Client: How does a binder grip a site that mixes flexible, positively charged side chains with hydrophobic ones? My target is the ribonuclease P protein component from the Parcubacteria group, and my binder is a nanobody.

Target: MPLHFSLRSTPMEATSFIISVSKKVSKKAVVRNTIKRRIRAILKEFKPSLKAAKYLLIVKPGAELVKGPELKSELGTLFKL

Starting nanobody: QVQLAETGGGLVQPGGARTLSCAASESIVPITDLGWYRQAPGKPRELVAEISRSGSIKYGDSLKGRFTISRDNAANTVNLQMNNLAPEDTALYYCNAETPYGEAQIWYWGQGTQVTVSS

A model of the two together, with the target as the first chain:
């Protein structure tokens, strides 16, 4: 059970991602963009395994503190094929 | 809609060399992260090489030193130079492009080009 993320997906021919980070997570844009950058880096590692879909990834409060192996573990659980 | 077309595949002898090329249907290469992936029969798809829009390069762990990725923004292409090929390099090689579109990031895949290394 990922604590800091939820995911919606719709099958599509090309894969697309929207990473939604509201101001409830952080009012600072630099923090919100850092979260998106961390997530995108891990998604590149998942790229060979992901099915083609339109993904909406919703970031929950507390995610600003999740990084490195913990972040990869939570995202891995979220995208378990 | 962007389309990617790989060329340069075929049969090659062990120890040989081959250059793969990938052309994009639209002039997106300057704003796009580009990469090559491969899938051998019965194995998962794996990263071969990627080059960011800023020029940063990453290679797959098992491929270090034998393969070189480059981009030609004017020609709208990405190339993969493969040297000292071995039978384990036999695979379908895919071009991949990752580009922003509004708030989204979009991944495009080519159909792949087969490289077969045989004695």
């Amino acid at each position: 059970m990922p604590l800091h993320f939820s995911l919606r997906s719709t099958p599509m021919e090309a894969t697309s991602f929207i990473i939604s980070v509201s101001k409830k997570v952080s009012k600072k844009a630099v923090v919100r963009n850092t979260i998106k950058r961390r997530i995108r880096a891990i998604l590149k590692e998942f790229k060979p395994s992901l099915k083609a879909a339109k993904y909406l990834l919703i970031v929950k409060p507390g995610a600003e503190l999740v990084k490195g192996p913990e972040l990869k573990s939570e995202l891995g659980t979220l995208f378990k094929l | 809609q962007v389309q990617l077309a790989e060329t340069g595949g075929g049969l090659v002898q062990p120890g040989g060399a081959r250059t793969l090329s990938c052309a994009a249907s639209e002039s997106i290469v300057p704003i796009t992260d580009l990469g090559w992936y491969r899938q051998a029969p019965g194995k998962p798809r794996e990263l071969v090489a990627e080059i960011s829009r800023s020029g940063s390069i990453k290679y797959g762990d098992s491929l270090k030193g034998r393969f070189t990725i480059s981009r030609d923004n004017a020609a709208n292409t990405v190339n993969l130079q493969m040297n000292n090929l071995a039978p384990e390099d036999t695979a379908l090689y895919y071009c991949n492009a990752e580009t922003p579109y509004g708030e989204a990031q979009i991944w495009y895949w080519g159909q792949g080009t087969q490289v077969t290394v045989s004695s």

Consultant: It must compensate for the water it displaces from both a strand (target Thr15 to Ile18) and a helix (including Arg40, Leu43, Lys44 and Lys47). All structures and binding effects here are computed, not measured. Numbering is sequential along each chain, following no antibody scheme.

Client: Round one is N96S, in CDR3, where Asn96 hydrogen-bonds to target Lys47 and rests against it. Is the variant worse at binding?

Consultant: No, it is predicted to be equivalent. Serine only grazes Lys47, so that hydrogen bond seems dispensable. The starting design remains the incumbent, our best so far.

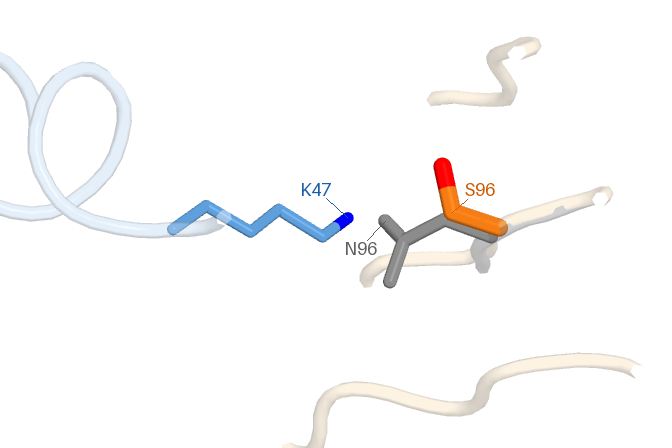
N96S beside target Lys47, with the old side chain gray, the new orange and the target blue. These views use one predicted model apiece and draw its polar contacts as dashes; the text follows the consensus of the predictions, so the two can differ.

Client: CDR2's Glu50 just brushes target Lys44. How does E50K affect recognition?

Consultant: Predicted recognition suffers greatly, and no reliable pose emerges. Reversing the charge probably repels the target's lysines.

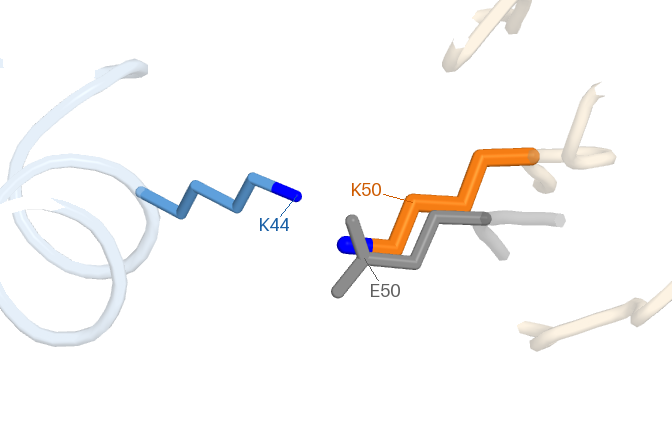
E50K beside target Lys44.

Client: Is N96F/A104L/Y108N an improvement? Asn96 bonds to target Lys47, Ala104 grazes target Phe17 and Ile18, and Tyr108 grazes target Ala14.

Consultant: No, a predicted regression. Leu104 meets target Ser16 and Ile18, but Phe96 cannot keep the hydrogen bond, Asn108 makes no lasting contact, and binder Asp33 loses its salt bridge to target Lys44. The polar losses may outweigh the added packing.

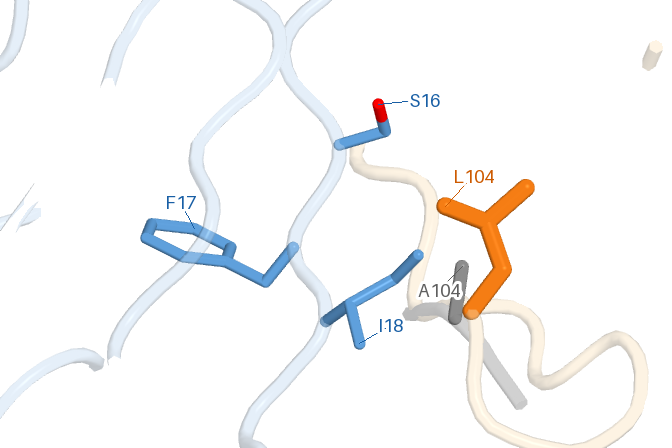
A104L with target Ser16, Phe17 and Ile18.

Client: Ile106 skims target Ala14, Thr15 and Ser16. Does I106V bind worse than the incumbent?

Consultant: No, it is modelled as equivalent and is not kept. Valine settles against Ser16, suggesting that isoleucine's extra carbon adds little.

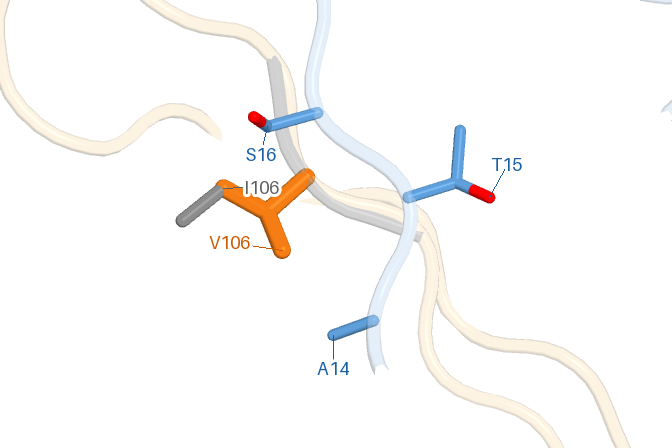
I106V with target Ala14, Thr15 and Ser16.

Client: Help me understand Q105F. In CDR3, Gln105 pairs its backbone with target Phe17 and leans on target Arg40.

Consultant: Predicted recognition improves, making this the incumbent. Phe105 keeps both contacts and adds packing against target Phe17 and Ile19. Its ring probably covers this hydrophobic patch better than a polar amide does.

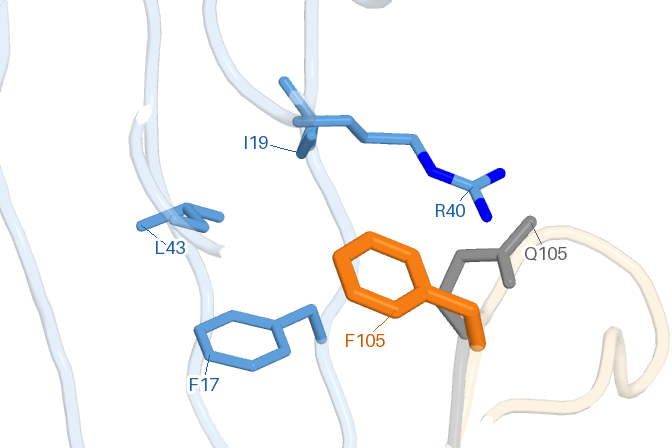
Q105F among target Phe17, Ile19, Arg40 and Leu43.

Client: Does K58R/P100I/W107F improve binding? Lys58 and Pro100 lack consistent contacts. Trp107 shares a backbone hydrogen bond with target Thr15 and lies against Thr15, Phe17, Leu43, Lys47 and Leu50.

Consultant: Yes, a predicted improvement, and all three carry forward. Ile100 reaches target Arg40, Phe107 retains everything except target Leu50, and binder Phe105 trades target Ile19 for Leu43. Binder Glu98 gains a salt bridge to target Lys44, although Arg58 brings positive charge near that lysine. A closer fit to the helix may explain the gain, but no single mutation can take credit.

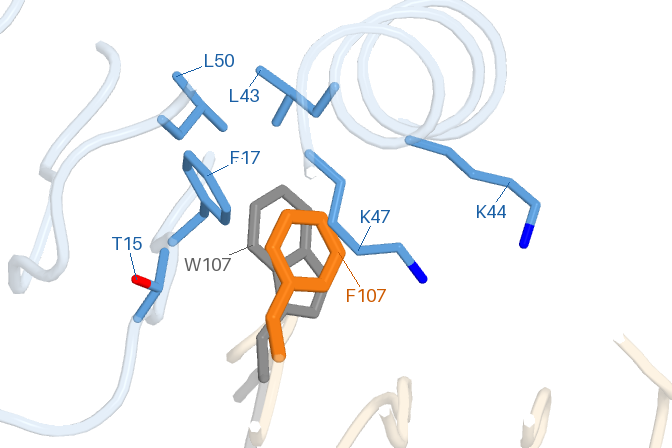
W107F among target Thr15, Phe17, Leu43, Lys44, Lys47 and Leu50.

Client: Glu98 now bridges target Lys44 and Lys47, while Ile100 touches target Arg40. Is E98D/I100L worse?

Consultant: No, predicted binding is equivalent, so the incumbent stays. Leu100 still touches Arg40, and the shorter Asp98 bridges only Lys47, hinting that the second bridge is expendable.

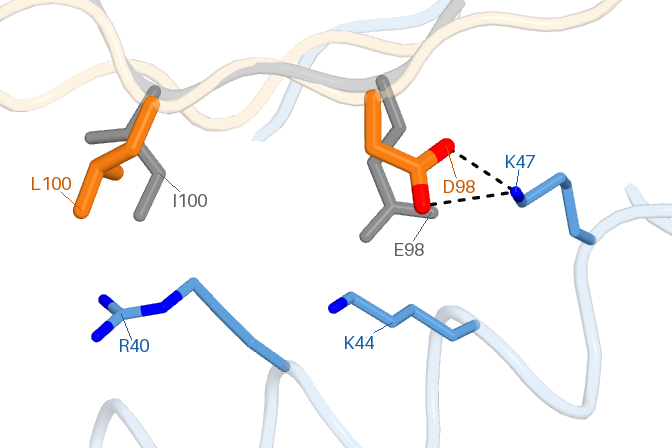
E98D/I100L with target Arg40, Lys44 and Lys47.

Client: What does D33E/F107M do to recognition? CDR1's Asp33 pairs with target Lys44, and Phe107 spans the target's strand and helix.

Consultant: It suffers badly in the prediction. Glu33 keeps the salt bridge, Met107 exchanges target Leu43 for Leu50, and binder Glu103 loses its bridge to target Lys36. Flexible methionine may replace the ring poorly, though the longer acid could also contribute.

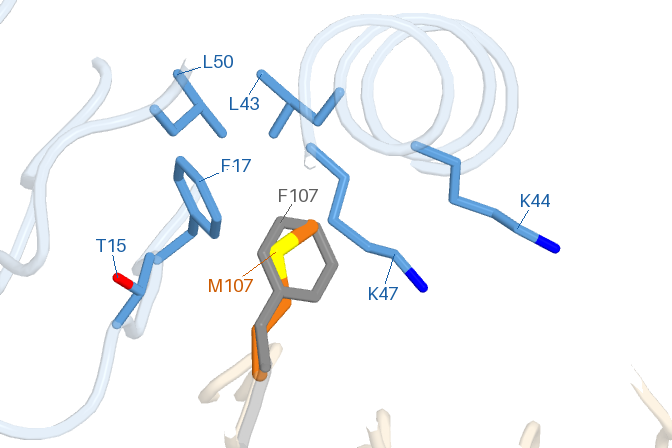
F107M with target residues including Phe17, Leu43 and Leu50.

Client: Is P30L/E98S an improvement? Pro30 has no stable contact, while Glu98 bridges target Lys44 and Lys47.

Consultant: Yes, a predicted improvement, and the new incumbent. Leu30 stays uninvolved and Ser98 hardly reaches either lysine, but binder Asp33 and Phe105 now press against target Lys44, and binder Arg58 is no longer near it. A smaller residue at 98 may let its neighbours settle, though that mutation is not isolated.

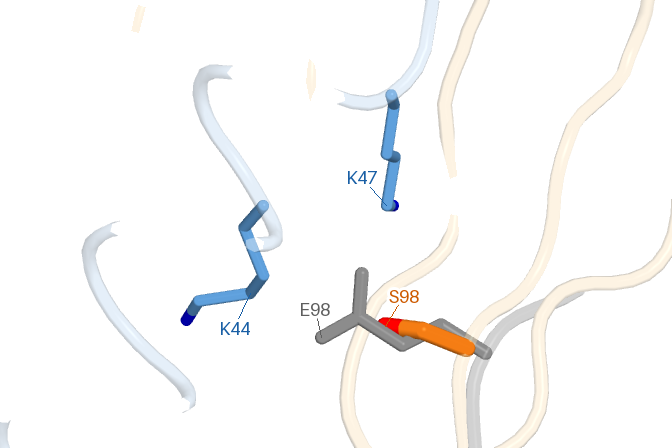
E98S beside target Lys44 and Lys47.

Client: Ile100 rests on target Arg40, and Phe107's partners include target Phe17 and Leu43. Is I100K/F107K worse?

Consultant: Yes, far worse by prediction, with no dependable pose. Two added positive charges probably clash with the basic helix while sacrificing hydrophobic packing.

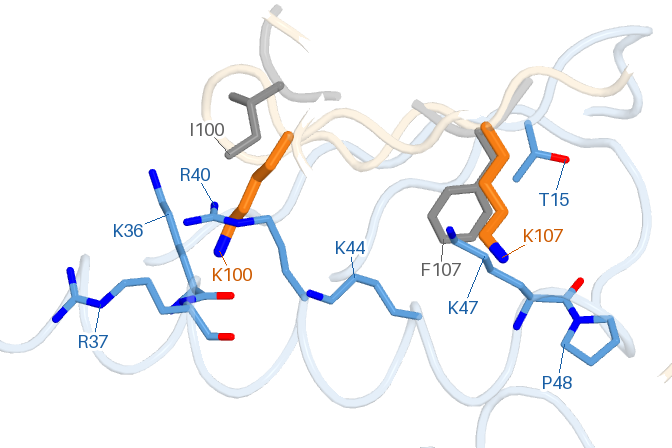
I100K/F107K laid onto the earlier pose, with target residues including Arg40, Lys44 and Lys47.

Client: How does recognition respond to E50Y/F105V? Glu50 now bridges target Lys47, and Phe105 contacts target Phe17, Arg40, Leu43 and Lys44.

Consultant: Modelled recognition falls sharply. Tyr50 loses the bridge, and Val105 keeps its backbone bond but reaches neither Leu43 nor Lys44. Lost charge pairing and lost bulk are both plausible causes.

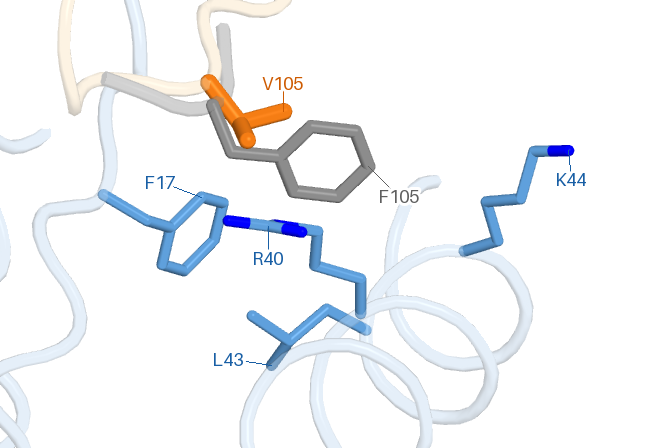
F105V among target Phe17, Arg40, Leu43 and Lys44.

Client: Does S98E/I100F/A104E improve binding? Ser98 grazes target Lys44 and Lys47, Ile100 meets target Arg40, and Ala104 skims target Phe17 and Ile18.

Consultant: No, a computed regression. Glu98 bridges both lysines, Phe100 meets Arg40, and Glu104 hydrogen-bonds to target Ser16. However, binder Asp33 and Phe105 lose packing on target Lys44 and Leu43, respectively. The new polar contacts may not repay the cost of shedding water and disturbing that fit.

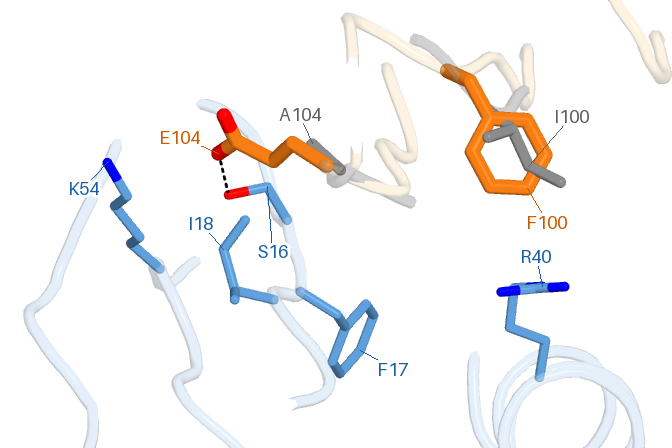
I100F/A104E with target Ser16, Phe17, Ile18, Arg40 and Lys54.

Client: Asp33 bridges target Lys44, and Phe105 lies between the target's strand and helix. Is D33L/F105H worse?

Consultant: Yes, it is predicted to be far worse, without a trustworthy pose. Leucine cannot pair with a charge, and histidine is more polar than phenylalanine, so either could be responsible.

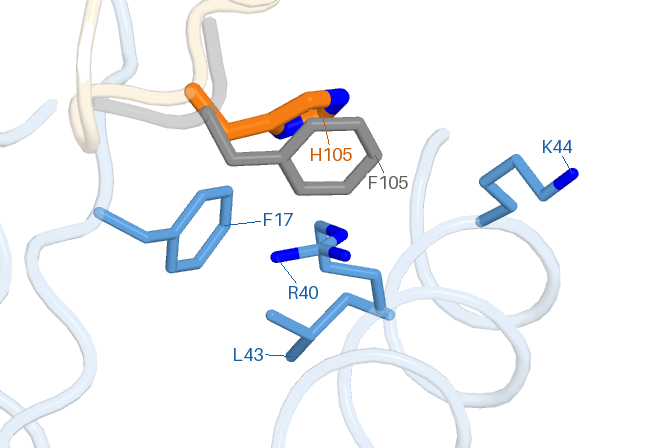
F105H laid onto the earlier pose, with target Phe17, Arg40, Leu43 and Lys44.

Client: Help me with E50Y/F107T. Glu50 pairs with target Lys47, which Phe107 touches along with target Thr15, Phe17 and Leu43.

Consultant: Predicted recognition suffers severely, and the binder's placement is uncertain. Removing an acid while shrinking a hydrophobic anchor probably undermines both kinds of contact.

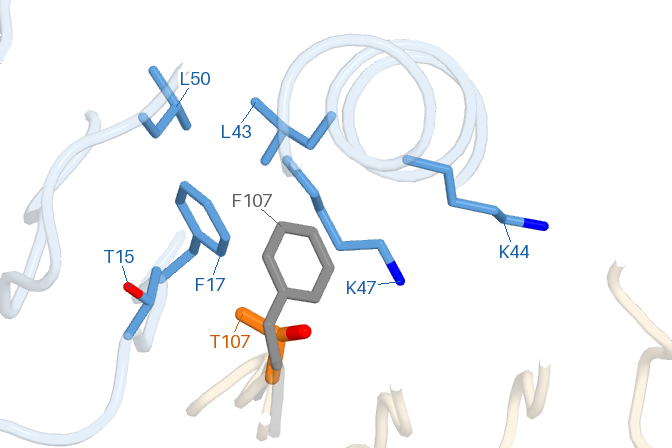
F107T with target residues including Thr15, Phe17, Leu43 and Lys47.

Client: Is D33Q/N96W an improvement? Asp33 bridges target Lys44, and Asn96 hydrogen-bonds to target Lys47.

Consultant: No, a large predicted regression, with no convincing pose to inspect. Glutamine's lack of charge may matter, or tryptophan may crowd Lys47.

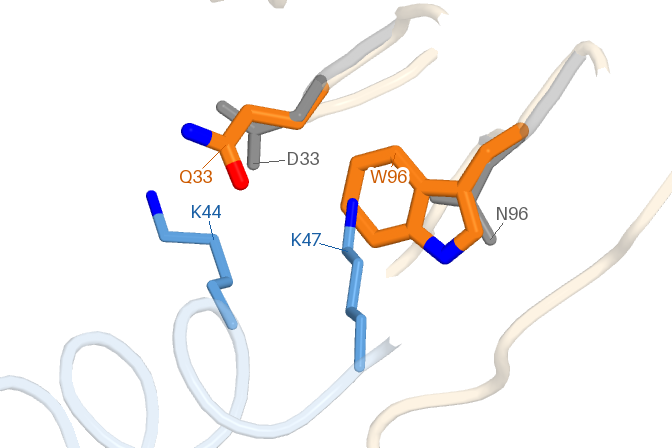
D33Q/N96W laid onto the earlier pose, with target Lys44 and Lys47.

Client: Phe105 contacts target Phe17, Arg40, Leu43 and Lys44, and Ile106 rests on target Ser16. Is F105L/I106T worse?

Consultant: No, it is predicted to be equivalent, and the incumbent stands. Leu105 keeps all those partners except Lys44, and Thr106 hydrogen-bonds to Ser16. A sizeable hydrophobic side chain may suffice at 105, unless threonine is masking a loss.

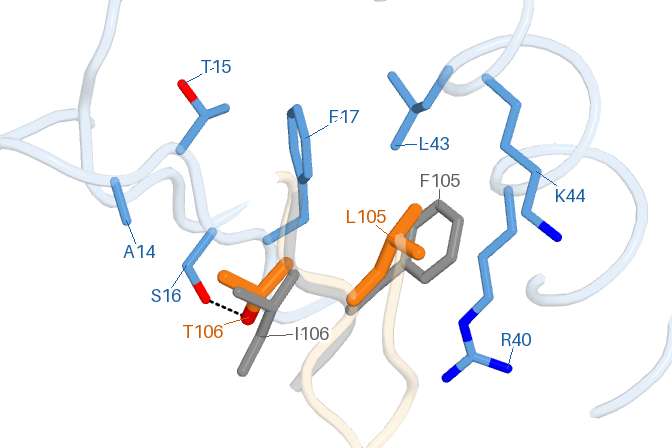
F105L/I106T with target residues including Ser16, Phe17, Arg40 and Leu43.

Client: How does F107L alone affect recognition? Phe107 sits against target Thr15, Phe17, Leu43 and Lys47.

Consultant: Computed recognition suffers greatly. Leu107 keeps the backbone bond but loses Leu43, as methionine does. Tryptophan and phenylalanine both reach it, suggesting that this space needs an aromatic ring.

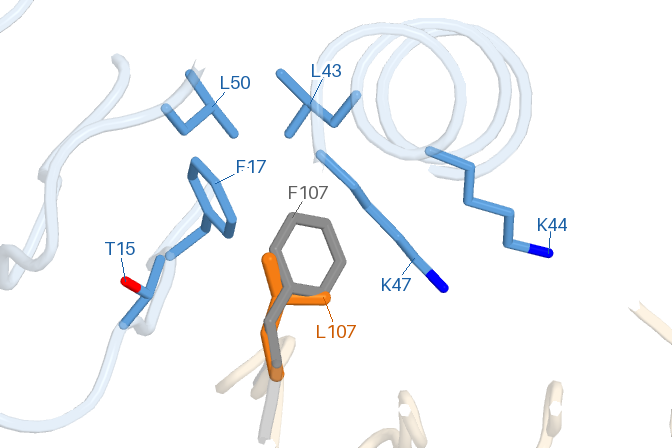
F107L among target Thr15, Phe17, Leu43, Lys44, Lys47 and Leu50.

Client: Does I28T/T99V improve binding? Neither Ile28 in CDR1 nor Thr99 in CDR3 consistently touches the target.

Consultant: Yes, a predicted improvement, and it becomes the incumbent. Neither new residue makes steady contact, although binder Ser98 gains a hydrogen bond to target Lys47. Loop shape may be involved, but the contacts do not really explain this result.

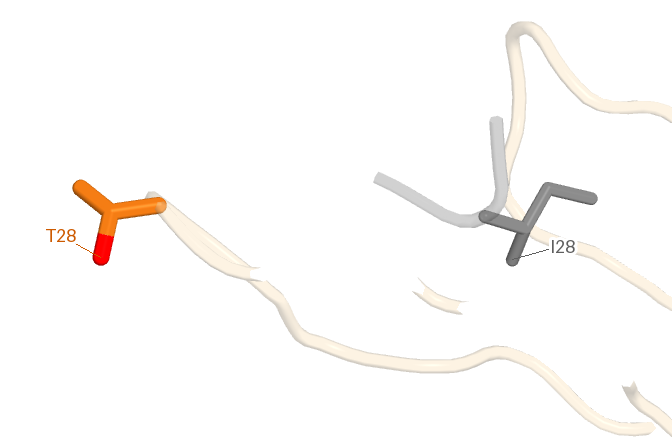
I28T, with the old binder laid onto the new pose and no target residue close enough to draw.

Client: Asp33 bridges target Lys44, and Phe105 covers target Phe17, Arg40, Leu43 and Lys44. Is D33E/F105Q worse?

Consultant: Yes, far worse in the prediction. Glu33 keeps its contacts, while Gln105 loses Leu43 and Lys44. That fits the earlier advantage of phenylalanine over glutamine, though Glu33 may share the blame.

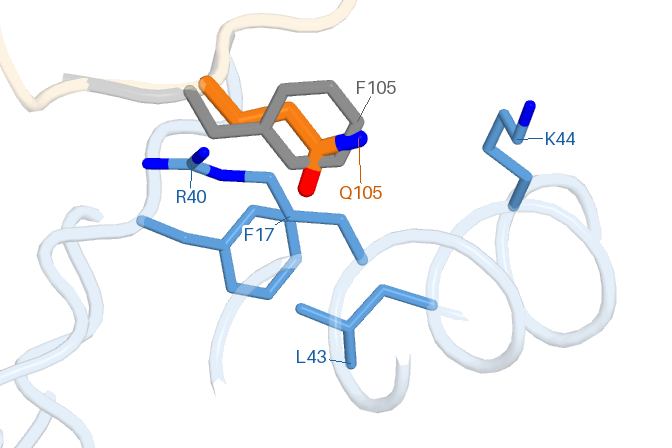
F105Q among target Phe17, Arg40, Leu43 and Lys44.

Client: Which design is best overall?

Consultant: The incumbent, I28T/P30L/K58R/E98S/T99V/P100I/Q105F/W107F. It is predicted to bind far better than the start, with a confidently modelled interface.

Its sequence: QVQLAETGGGLVQPGGARTLSCAASESTVLITDLGWYRQAPGKPRELVAEISRSGSIRYGDSLKGRFTISRDNAANTVNLQMNNLAPEDTALYYCNASVIYGEAFIFYWGQGTQVTVSS

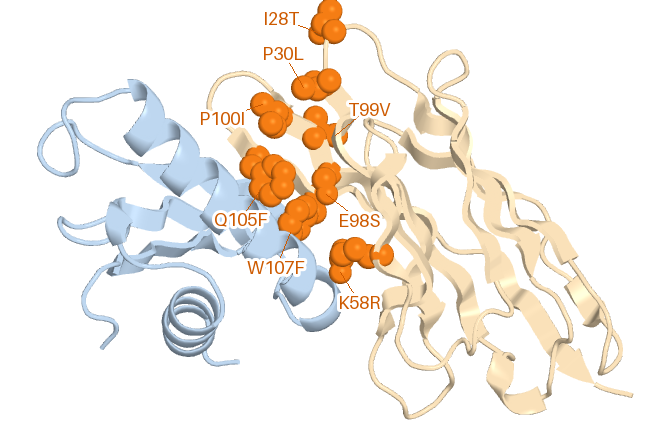
The final complex, with the target pale blue, the binder pale orange and the mutated side chains as orange spheres.

Client: So what does this target want from a binder?

Consultant: The predictions favor a CDR3 whose positions 105 and 107 pair their backbones with target Phe17 and Thr15 while reaching hydrophobic side chains toward target Leu43. Position 107 appears to need an aromatic ring, whereas 105 takes phenylalanine or probably leucine. Backbone bonds alone seem insufficient, since several much poorer variants retain them.

Around that core, the predictions favor binder Asp33 and Glu50 opposite target Lys44 and Lys47, with framework Tyr37 and Trp109 also against Lys47. A small residue at binder position 98 and an aliphatic one at 100 look suitable, though that evidence comes from combined mutations. Avoid lysines facing the basic helix, avoid small or polar residues at 105 and 107, and do not assume that extra salt bridges strengthen predicted binding.